# A nanobody interface with a YhgA-like domain

The site on this putative bacterial transposase, a YhgA-like domain-containing protein, posed a problem of mixed chemistry. Aromatic and aliphatic side chains on its helices lay near charged residues and loops, and a binder had to cover nonpolar surface without stranding polar groups away from water.

Target sequence: MNNNPKTHDALFKWLITSFTEEFFAHYFPEIEIGQYRFIDKEFISKYEALKESLKGDLFLVMEIEIDGQLRETVIQIEHQSQKEDMSKRVFKYACYAWLLKEKPVWSIVIYTDETVWRKQMPDSFWFGFDRVHKKQHYYFDVIKVKAEKKC

Starting nanobody (VHH): QVQLVESGGGLVQAGDSLRLSCAASGRTSSSSLVGWFRQALGKEREFVAVINTRRDSKYYTDSVKGRFTISRDNAKNTVYLQMNSLKPEDTAVYYCARPKGPLFFLFSFGEEDQYWGQGTQVTVSS

Predicted structure:
Amino acid sequence: MNNNPKTHDALFKWLITSFTEEFFAHYFPEIEIGQYRFIDKEFISKYEALKESLKGDLFLVMEIEIDGQLRETVIQIEHQSQKEDMSKRVFKYACYAWLLKEKPVWSIVIYTDETVWRKQMPDSFWFGFDRVHKKQHYYFDVIKVKAEKKC
Amino acid sequence: QVQLVESGGGLVQAGDSLRLSCAASGRTSSSSLVGWFRQALGKEREFVAVINTRRDSKYYTDSVKGRFTISRDNAKNTVYLQMNSLKPEDTAVYYCARPKGPLFFLFSFGEEDQYWGQGTQVTVSS
């Protein structure tokens, strides 16, 4: 069967968009969410040069409960159908999201590859020197769909 | 737990229309996602259309956009696939499917991730 990877990305985006509340209730049940809106059009309008590279990404503004109060957060959701290190890409687009909204960014990578992972995929991007005490470190969440179903 | 029964297939000529039905019984997963797939002879099963039955949100593979319409009748627990302007390339066994888990039948086209019906044959002659 010949499935175009861009077709998989579009279907993935439709699934998350159609089932946003269920997605967060399933994977992040400890987090209370409020109102949300997708900002993909605004993102592309600001960063037109990135349009082709952002086809598989979702961006939304969402209220989440922090310290008993709902606060607006930018959510970055990325889909990957292959076992690849996404950490640099995640960090790069989190920076663009922050420049667009100047709000905290919560990045989530969703892997749909069929391989069995013997090691976890990276969940952070860092840069700096090993012998320097201050490091640039951005953490994100990783979800592997196929491993969850096997369990 | 879940039994899906497809109906409405048949032999038609190019340009004709058919409506397939997928009736569900039993308890379902928390997902309200119902999809149609098809498998032509000698080929792998491929995605056709999907609906979120709670919100009437729909998605179609490119080859059927504008010709096929997925819809629902929640009172009858039934999902339909209206197939217009049929082409010989649409010849296949059509299956409806419902995910066992909350989101993810399209992340794997494997049978173990879905409840499947037995299928209904659609044959389009030129």

All structures and binding outcomes here were predicted by a model, and none was measured in an assay. Residues are numbered sequentially along each chain, without an antibody scheme. At each step, a script mutated the best design so far, called the working design.

## CDR2 and CDR3 along the target's helices

Step 1 introduced N52D and Y59F into CDR2, and the variant was predicted to bind more tightly than the starting nanobody. Binder Asn52 had hydrogen-bonded to the side chain and backbone of target Ser18, whereas Asp52 kept only the contact with target Phe19. Phe59 covered target Ala10, Leu11 and Trp14 just as tyrosine had. The pose shifted, bringing binder Phe109 against target Leu11. Removing a hydroxyl may have suited this nonpolar patch, although the two effects could not be separated. Both mutations were carried forward.

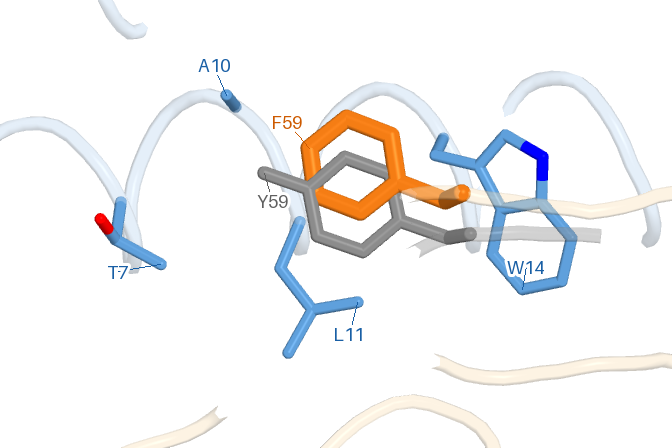
Y59F, with the old side chain in gray, the new one in orange, and target Thr7, Ala10, Leu11 and Trp14 in blue. The close-ups each come from a single predicted structure, whose polar contacts are dashed; a bond that most other predictions lack is treated as absent in the text.

Step 2 combined the reversions D52N and F59Y with R55G and F107I, and by the model's reckoning gave a far weaker binder than the working design. Binder Arg55 had formed a salt bridge with target Glu22, and Phe107 had rested on target Phe12, Ile16 and Thr112. The variant could not be placed reliably, so its contacts were unknown.

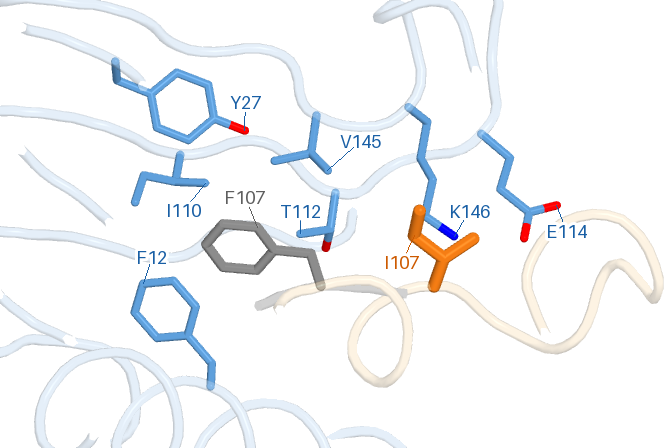
F107I, with the variant laid onto the earlier pose, near target Phe12, Tyr27, Thr112 and Val145.

V50F and S57K, in step 3, produced much looser predicted binding. Phe50 added target Leu11 to valine's contact with target Trp14, and Lys57 lay against that tryptophan, which serine had only grazed. Binder Phe109, however, lost target Leu11. The larger side chains may have crowded an already occupied surface.

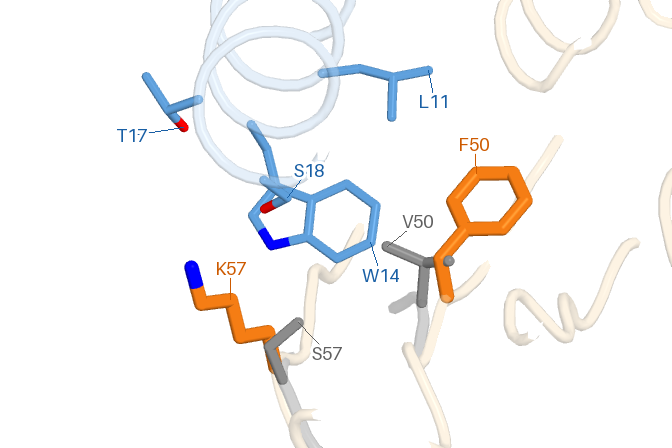
V50F and S57K beside target Leu11, Trp14, Thr17 and Ser18.

The step 4 variant, with L33P, S57N, F59S and F104W, was expected to bind far less tightly. Pro33 retained leucine's contacts, Asn57 gained a hydrogen bond to target Ser18, and Trp104 reached target Phe23 and His26 where phenylalanine had lacked a stable partner. Ser59 gave up target Ala10 and Leu11. That lost coverage, or proline's constraint on the backbone, may have outweighed the additions.

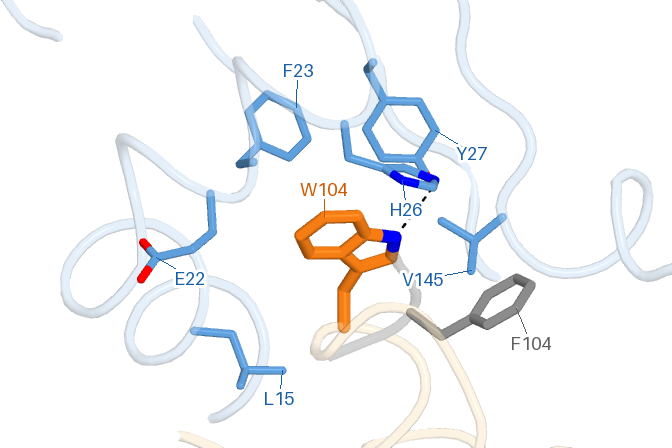
F104W, with the old binder laid onto the new pose, near target Phe23, His26 and Tyr27.

## CDR3 between the helices and the target's loops

Step 5 made R55K, F107H, S108V and G110Y, which the model judged to give a stronger binder than the working design. Where glycine had offered no lasting contact, Tyr110 lay against target Thr112, Glu114, Val145 and Lys146 and hydrogen-bonded to the Thr112 backbone. Val108 reached target Leu15, which serine had not. Meanwhile, Lys55 lost arginine's salt bridge to target Glu22, and His107 left the surface that phenylalanine had covered.

In the shifted pose, binder Leu103, Phe105 and Leu106 gained target Tyr27, Leu15 and Phe12, respectively. This broader CDR3 packing plausibly repaid the losses, though no mutation could be credited alone. All four entered the working design.

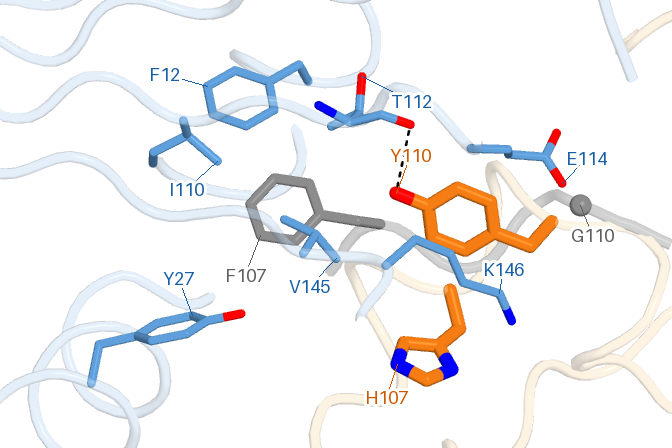
F107H and G110Y with target Phe12, Thr112, Glu114, Val145 and Lys146.

In step 6, L103M and F109S loosened predicted binding relative to the new working design. Binder Phe109 had nestled among target His8, Leu11, Phe12, Leu15 and Thr112, while serine only brushed His8. Met103 did not maintain leucine's contacts with target His26 and Tyr27. Both changes probably left nonpolar surface uncovered.

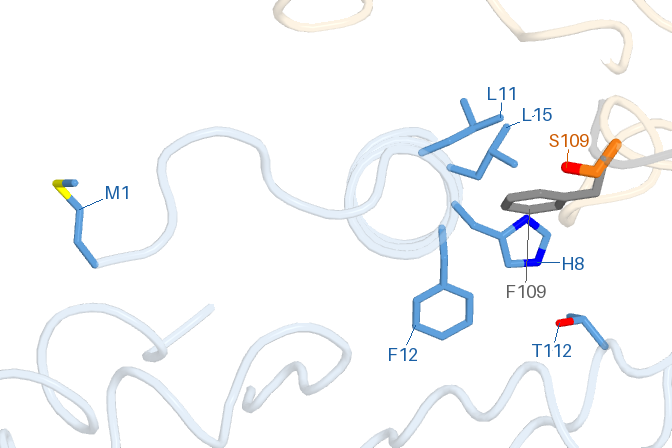
F109S among target His8, Leu11, Phe12, Leu15 and Thr112.

With Y110R and E111G, the step 7 variant was predicted to hold the target less tightly. Arg110 traded tyrosine's contacts for hydrogen bonds to the backbone of target Asp113 and Val145, and brought a positive charge near target Lys144. Gly111 lost target Met1, and both salt bridges to target Lys146 disappeared. The new hydrogen bonds apparently did not offset the lost packing and poorer charge pairing.

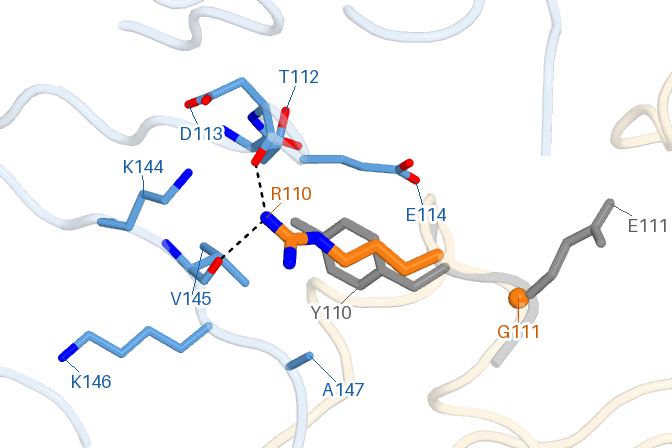
Y110R and E111G near target Asp113, Lys144, Val145 and Lys146.

Step 8 brought together K58M, F109W, Y110Q and E111I, yielding a far weaker binder in the model. Met58 preserved the backbone hydrogen bond to target Trp14, and Ile111 still met target Met1. Trp109 gained a hydrogen bond to target His8, but both it and binder Val108 lost target Leu15. Gln110 merely skimmed target Lys146. Poorer packing across binder positions 108 to 110 was a likely cause.

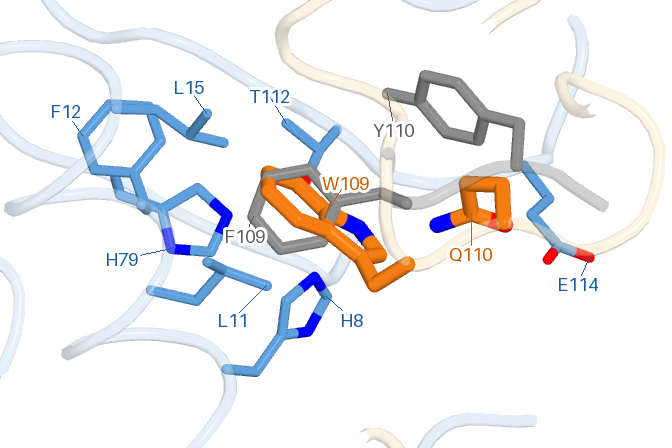
F109W and Y110Q with target His8, Phe12, Leu15, Thr112 and Glu114.

L103F and L106R, in step 9, led to looser computed binding. The pose changed, and Phe103 lay against target Glu22 instead of His26 and Tyr27. Arg106 hydrogen-bonded to the backbone of target Val145, replacing leucine's packing against target Phe12 and Val145. Binder Phe105 moved onto those residues but abandoned target Phe19, suggesting that the loop covered one nonpolar patch at another's expense.

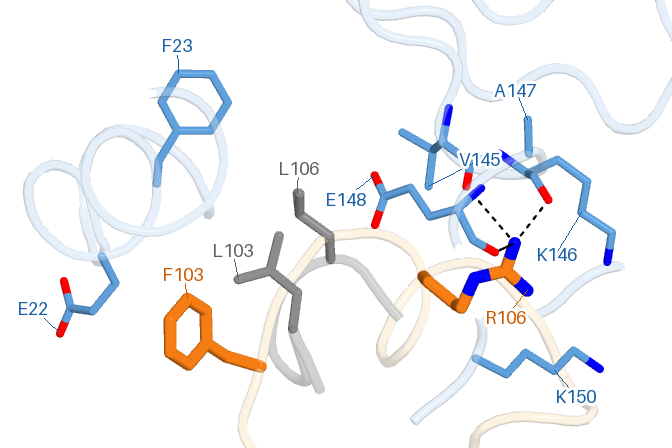
L106R and L103F, with the old binder laid onto the new pose, near target Glu22, Phe23 and Val145.

Step 10 paired F109S with Y110D, and the variant was expected to bind much less tightly. Ser109 scarcely reached target Glu114, and Asp110 found no consistent partner. The binder shifted, and its Leu103 lost target His26. Two small polar residues presumably could not fill the space that the adjacent rings had occupied.

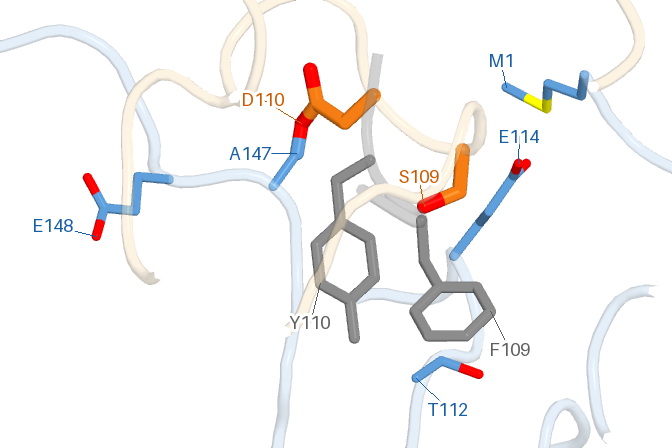
F109S and Y110D, with the old binder laid onto the new pose, near target Thr112 and Glu114.

## The CDR2 flank and the region around target Lys146

Step 11 introduced D52W and D113S, and the model rated the variant a far weaker binder. Trp52 pressed against target Ser18 and Phe19, where aspartate had made only glancing contact with the target. Binder Ser57 lost its hydrogen bond to target Trp14, and Ser113 lacked aspartate's salt bridge to target Lys146. Either bulk in CDR2 or the missing charge could have been responsible.

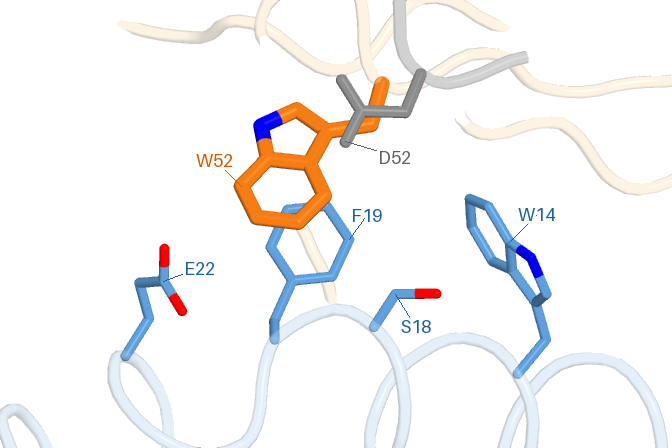
D52W beside target Trp14, Ser18, Phe19 and Glu22.

In step 12, F59Y and Y110S made predicted binding much looser. Tyr59 touched the same target residues as phenylalanine, though binder Ser57 lost its bond to target Trp14. Ser110 kept only a marginal contact with target Lys146. The contacts pointed toward the missing ring at binder position 110, without excluding a cost from the hydroxyl at 59.

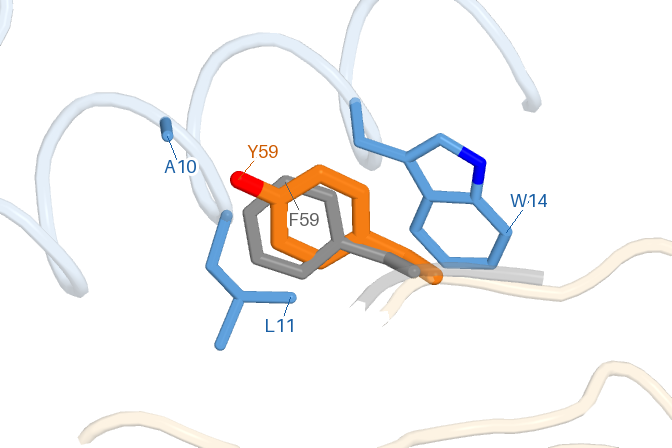
F59Y against target Ala10, Leu11 and Trp14.

The F104L and E112W variant of step 13 was computed to bind less tightly. Leu104 did not maintain phenylalanine's contact with target Phe19. Binder Glu112 had sat near the like-charged target Glu114 but also paired with target Lys146, whereas Trp112 only grazed target Met1. Binder Asp113 lost its own bridge to that lysine, so any relief of repulsion seemed insufficient to cover the losses.

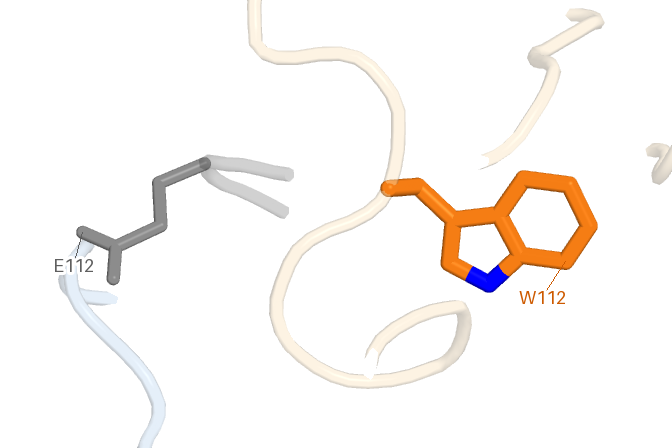
E112W, with the old binder laid onto the new pose and no target residue close enough to be drawn.

Step 14 combined D52L and D113G, giving a weaker binder by the model's estimate. Leu52 made fuller contact than aspartate, meeting target Trp14, Ser18 and Phe19, but binder Leu33 and Lys58 both lost hold of Trp14. Gly113 could not pair with target Lys146. As in step 11, a larger residue at binder position 52 coincided with disturbance around the tryptophan, and its effect was inseparable from the lost salt bridge.

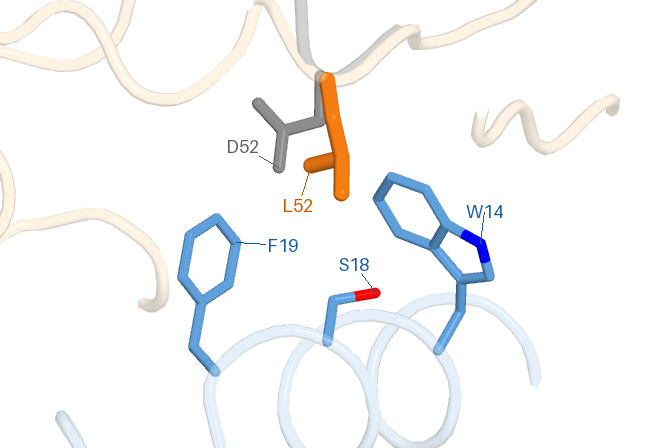
D52L beside target Trp14, Ser18 and Phe19.

## The binder's aromatic contacts and their neighbors

F59Y, L103N, V108L and Y110S, in step 15, produced far looser modelled binding. Tyr59 and Leu108 kept their predecessors' partners, while Asn103 left target His26 and Tyr27 to touch Phe19 and hydrogen-bond with Glu22. Ser110 hardly engaged the target's loops, and CDR2 lost its hydrogen bonds to target Trp14. New polar contacts again appeared to be a poor exchange for those surrendered.

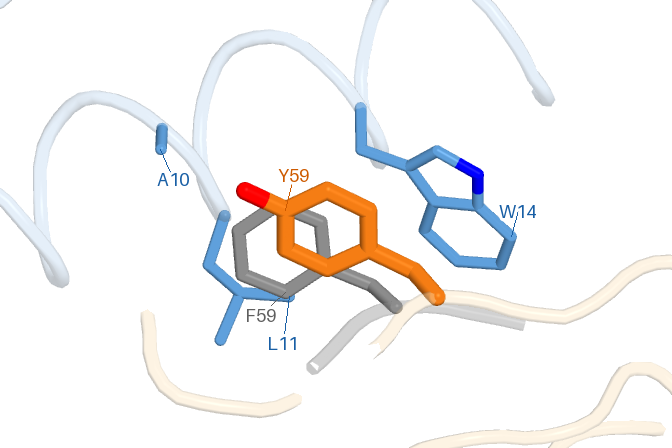
F59Y with target Ala10, Leu11 and Trp14.

Step 16 made R54K, F59Y, Y110G and E112S, and the variant was predicted to bind far less tightly. Binder position 54 went from slight contact to none that persisted, and Tyr59 retained the same partners. Gly110 and Ser112 only brushed target Glu114, forfeiting tyrosine's packing and glutamate's salt bridge. In the altered pose, binder Lys55 paired with target Glu22, apparently too little compensation.

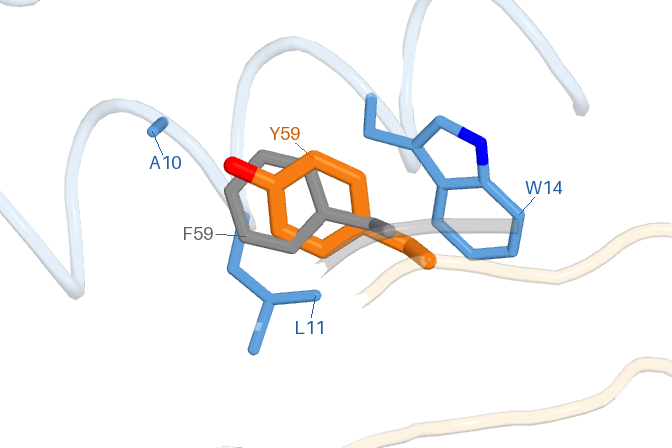
F59Y next to target Ala10, Leu11 and Trp14.

With F104S and F109P, step 17 gave a much weaker binder according to the model. Neither new residue held a stable contact, whereas Phe104 had covered target Phe19 and Phe109 had filled the patch around target Phe12. The pose moved, placing binder Leu103 on target Leu15 and Phe23. Beyond the loss of both rings, proline may have distorted CDR3.

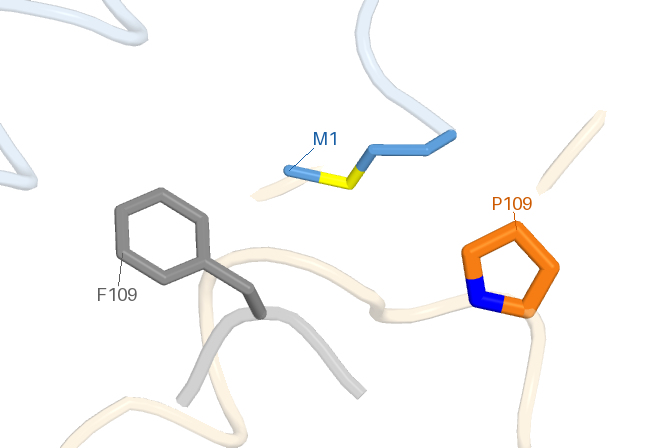
F109P, with the old binder laid onto the new pose, near target Met1.

In step 18, L103V and F109E resulted in looser predicted binding. The shorter Val103 no longer held target His26 and Tyr27. Glu109 lost phenylalanine's packing and placed a negative charge near target Glu114, which binder Tyr110 ceased to contact. Uncovered nonpolar surface and repulsion were both plausible costs.

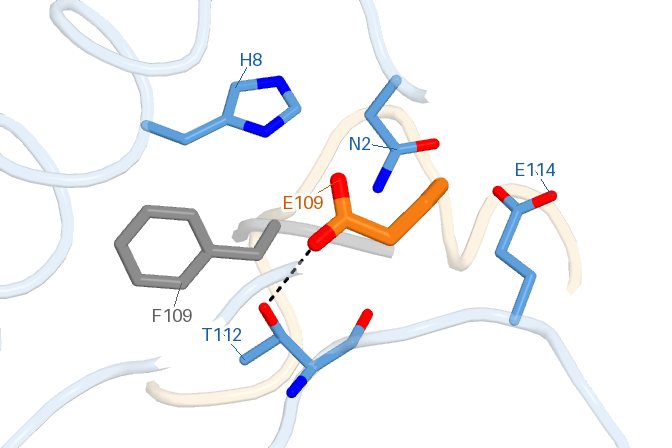
F109E, with the old binder laid onto the new pose, near target His8, Thr112 and Glu114.

## The interface as a whole

The best design came from step 5 and carried N52D, R55K, Y59F, F107H, S108V and G110Y. It was predicted to bind far more tightly than the starting nanobody, through a confidently modelled interface.

Final sequence: QVQLVESGGGLVQAGDSLRLSCAASGRTSSSSLVGWFRQALGKEREFVAVIDTRKDSKFYTDSVKGRFTISRDNAKNTVYLQMNSLKPEDTAVYYCARPKGPLFFLHVFYEEDQYWGQGTQVTVSS

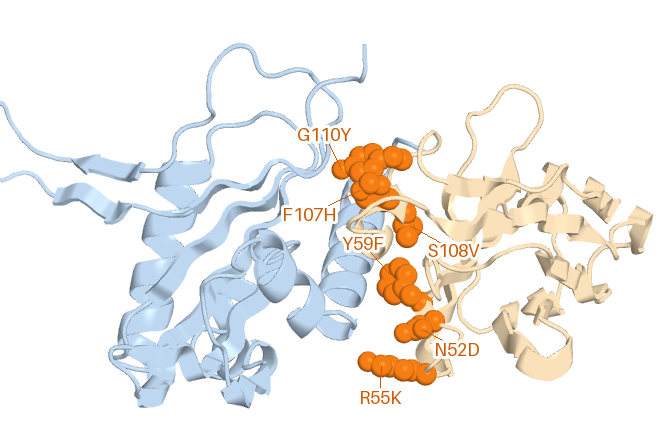
The final complex, with the target in pale blue, the binder in pale orange and side chains that differ from the start as orange spheres.

The predictions favored adjacent aromatic residues in CDR3: Phe109 among target His8, Leu11, Phe12 and Leu15, and Tyr110 against the target's loops, with a hydrogen bond to the Thr112 backbone. Every variant replacing either was predicted to bind less well, although each carried other mutations. Nonpolar side chains at binder positions 103 to 106 and 108 extended the coverage to target Phe19, Phe23, His26 and Tyr27.

On the flanks, the model favored binder Phe59 over target Ala10, Leu11 and Trp14, compact residues at binder positions 50, 52 and 57, and acidic ones at 112 and 113 to pair with target Lys146. It disfavored variants that added bulk around target Trp14, removed those salt bridges, or put small or charged residues in place of the rings at 109 and 110, even when new hydrogen bonds formed.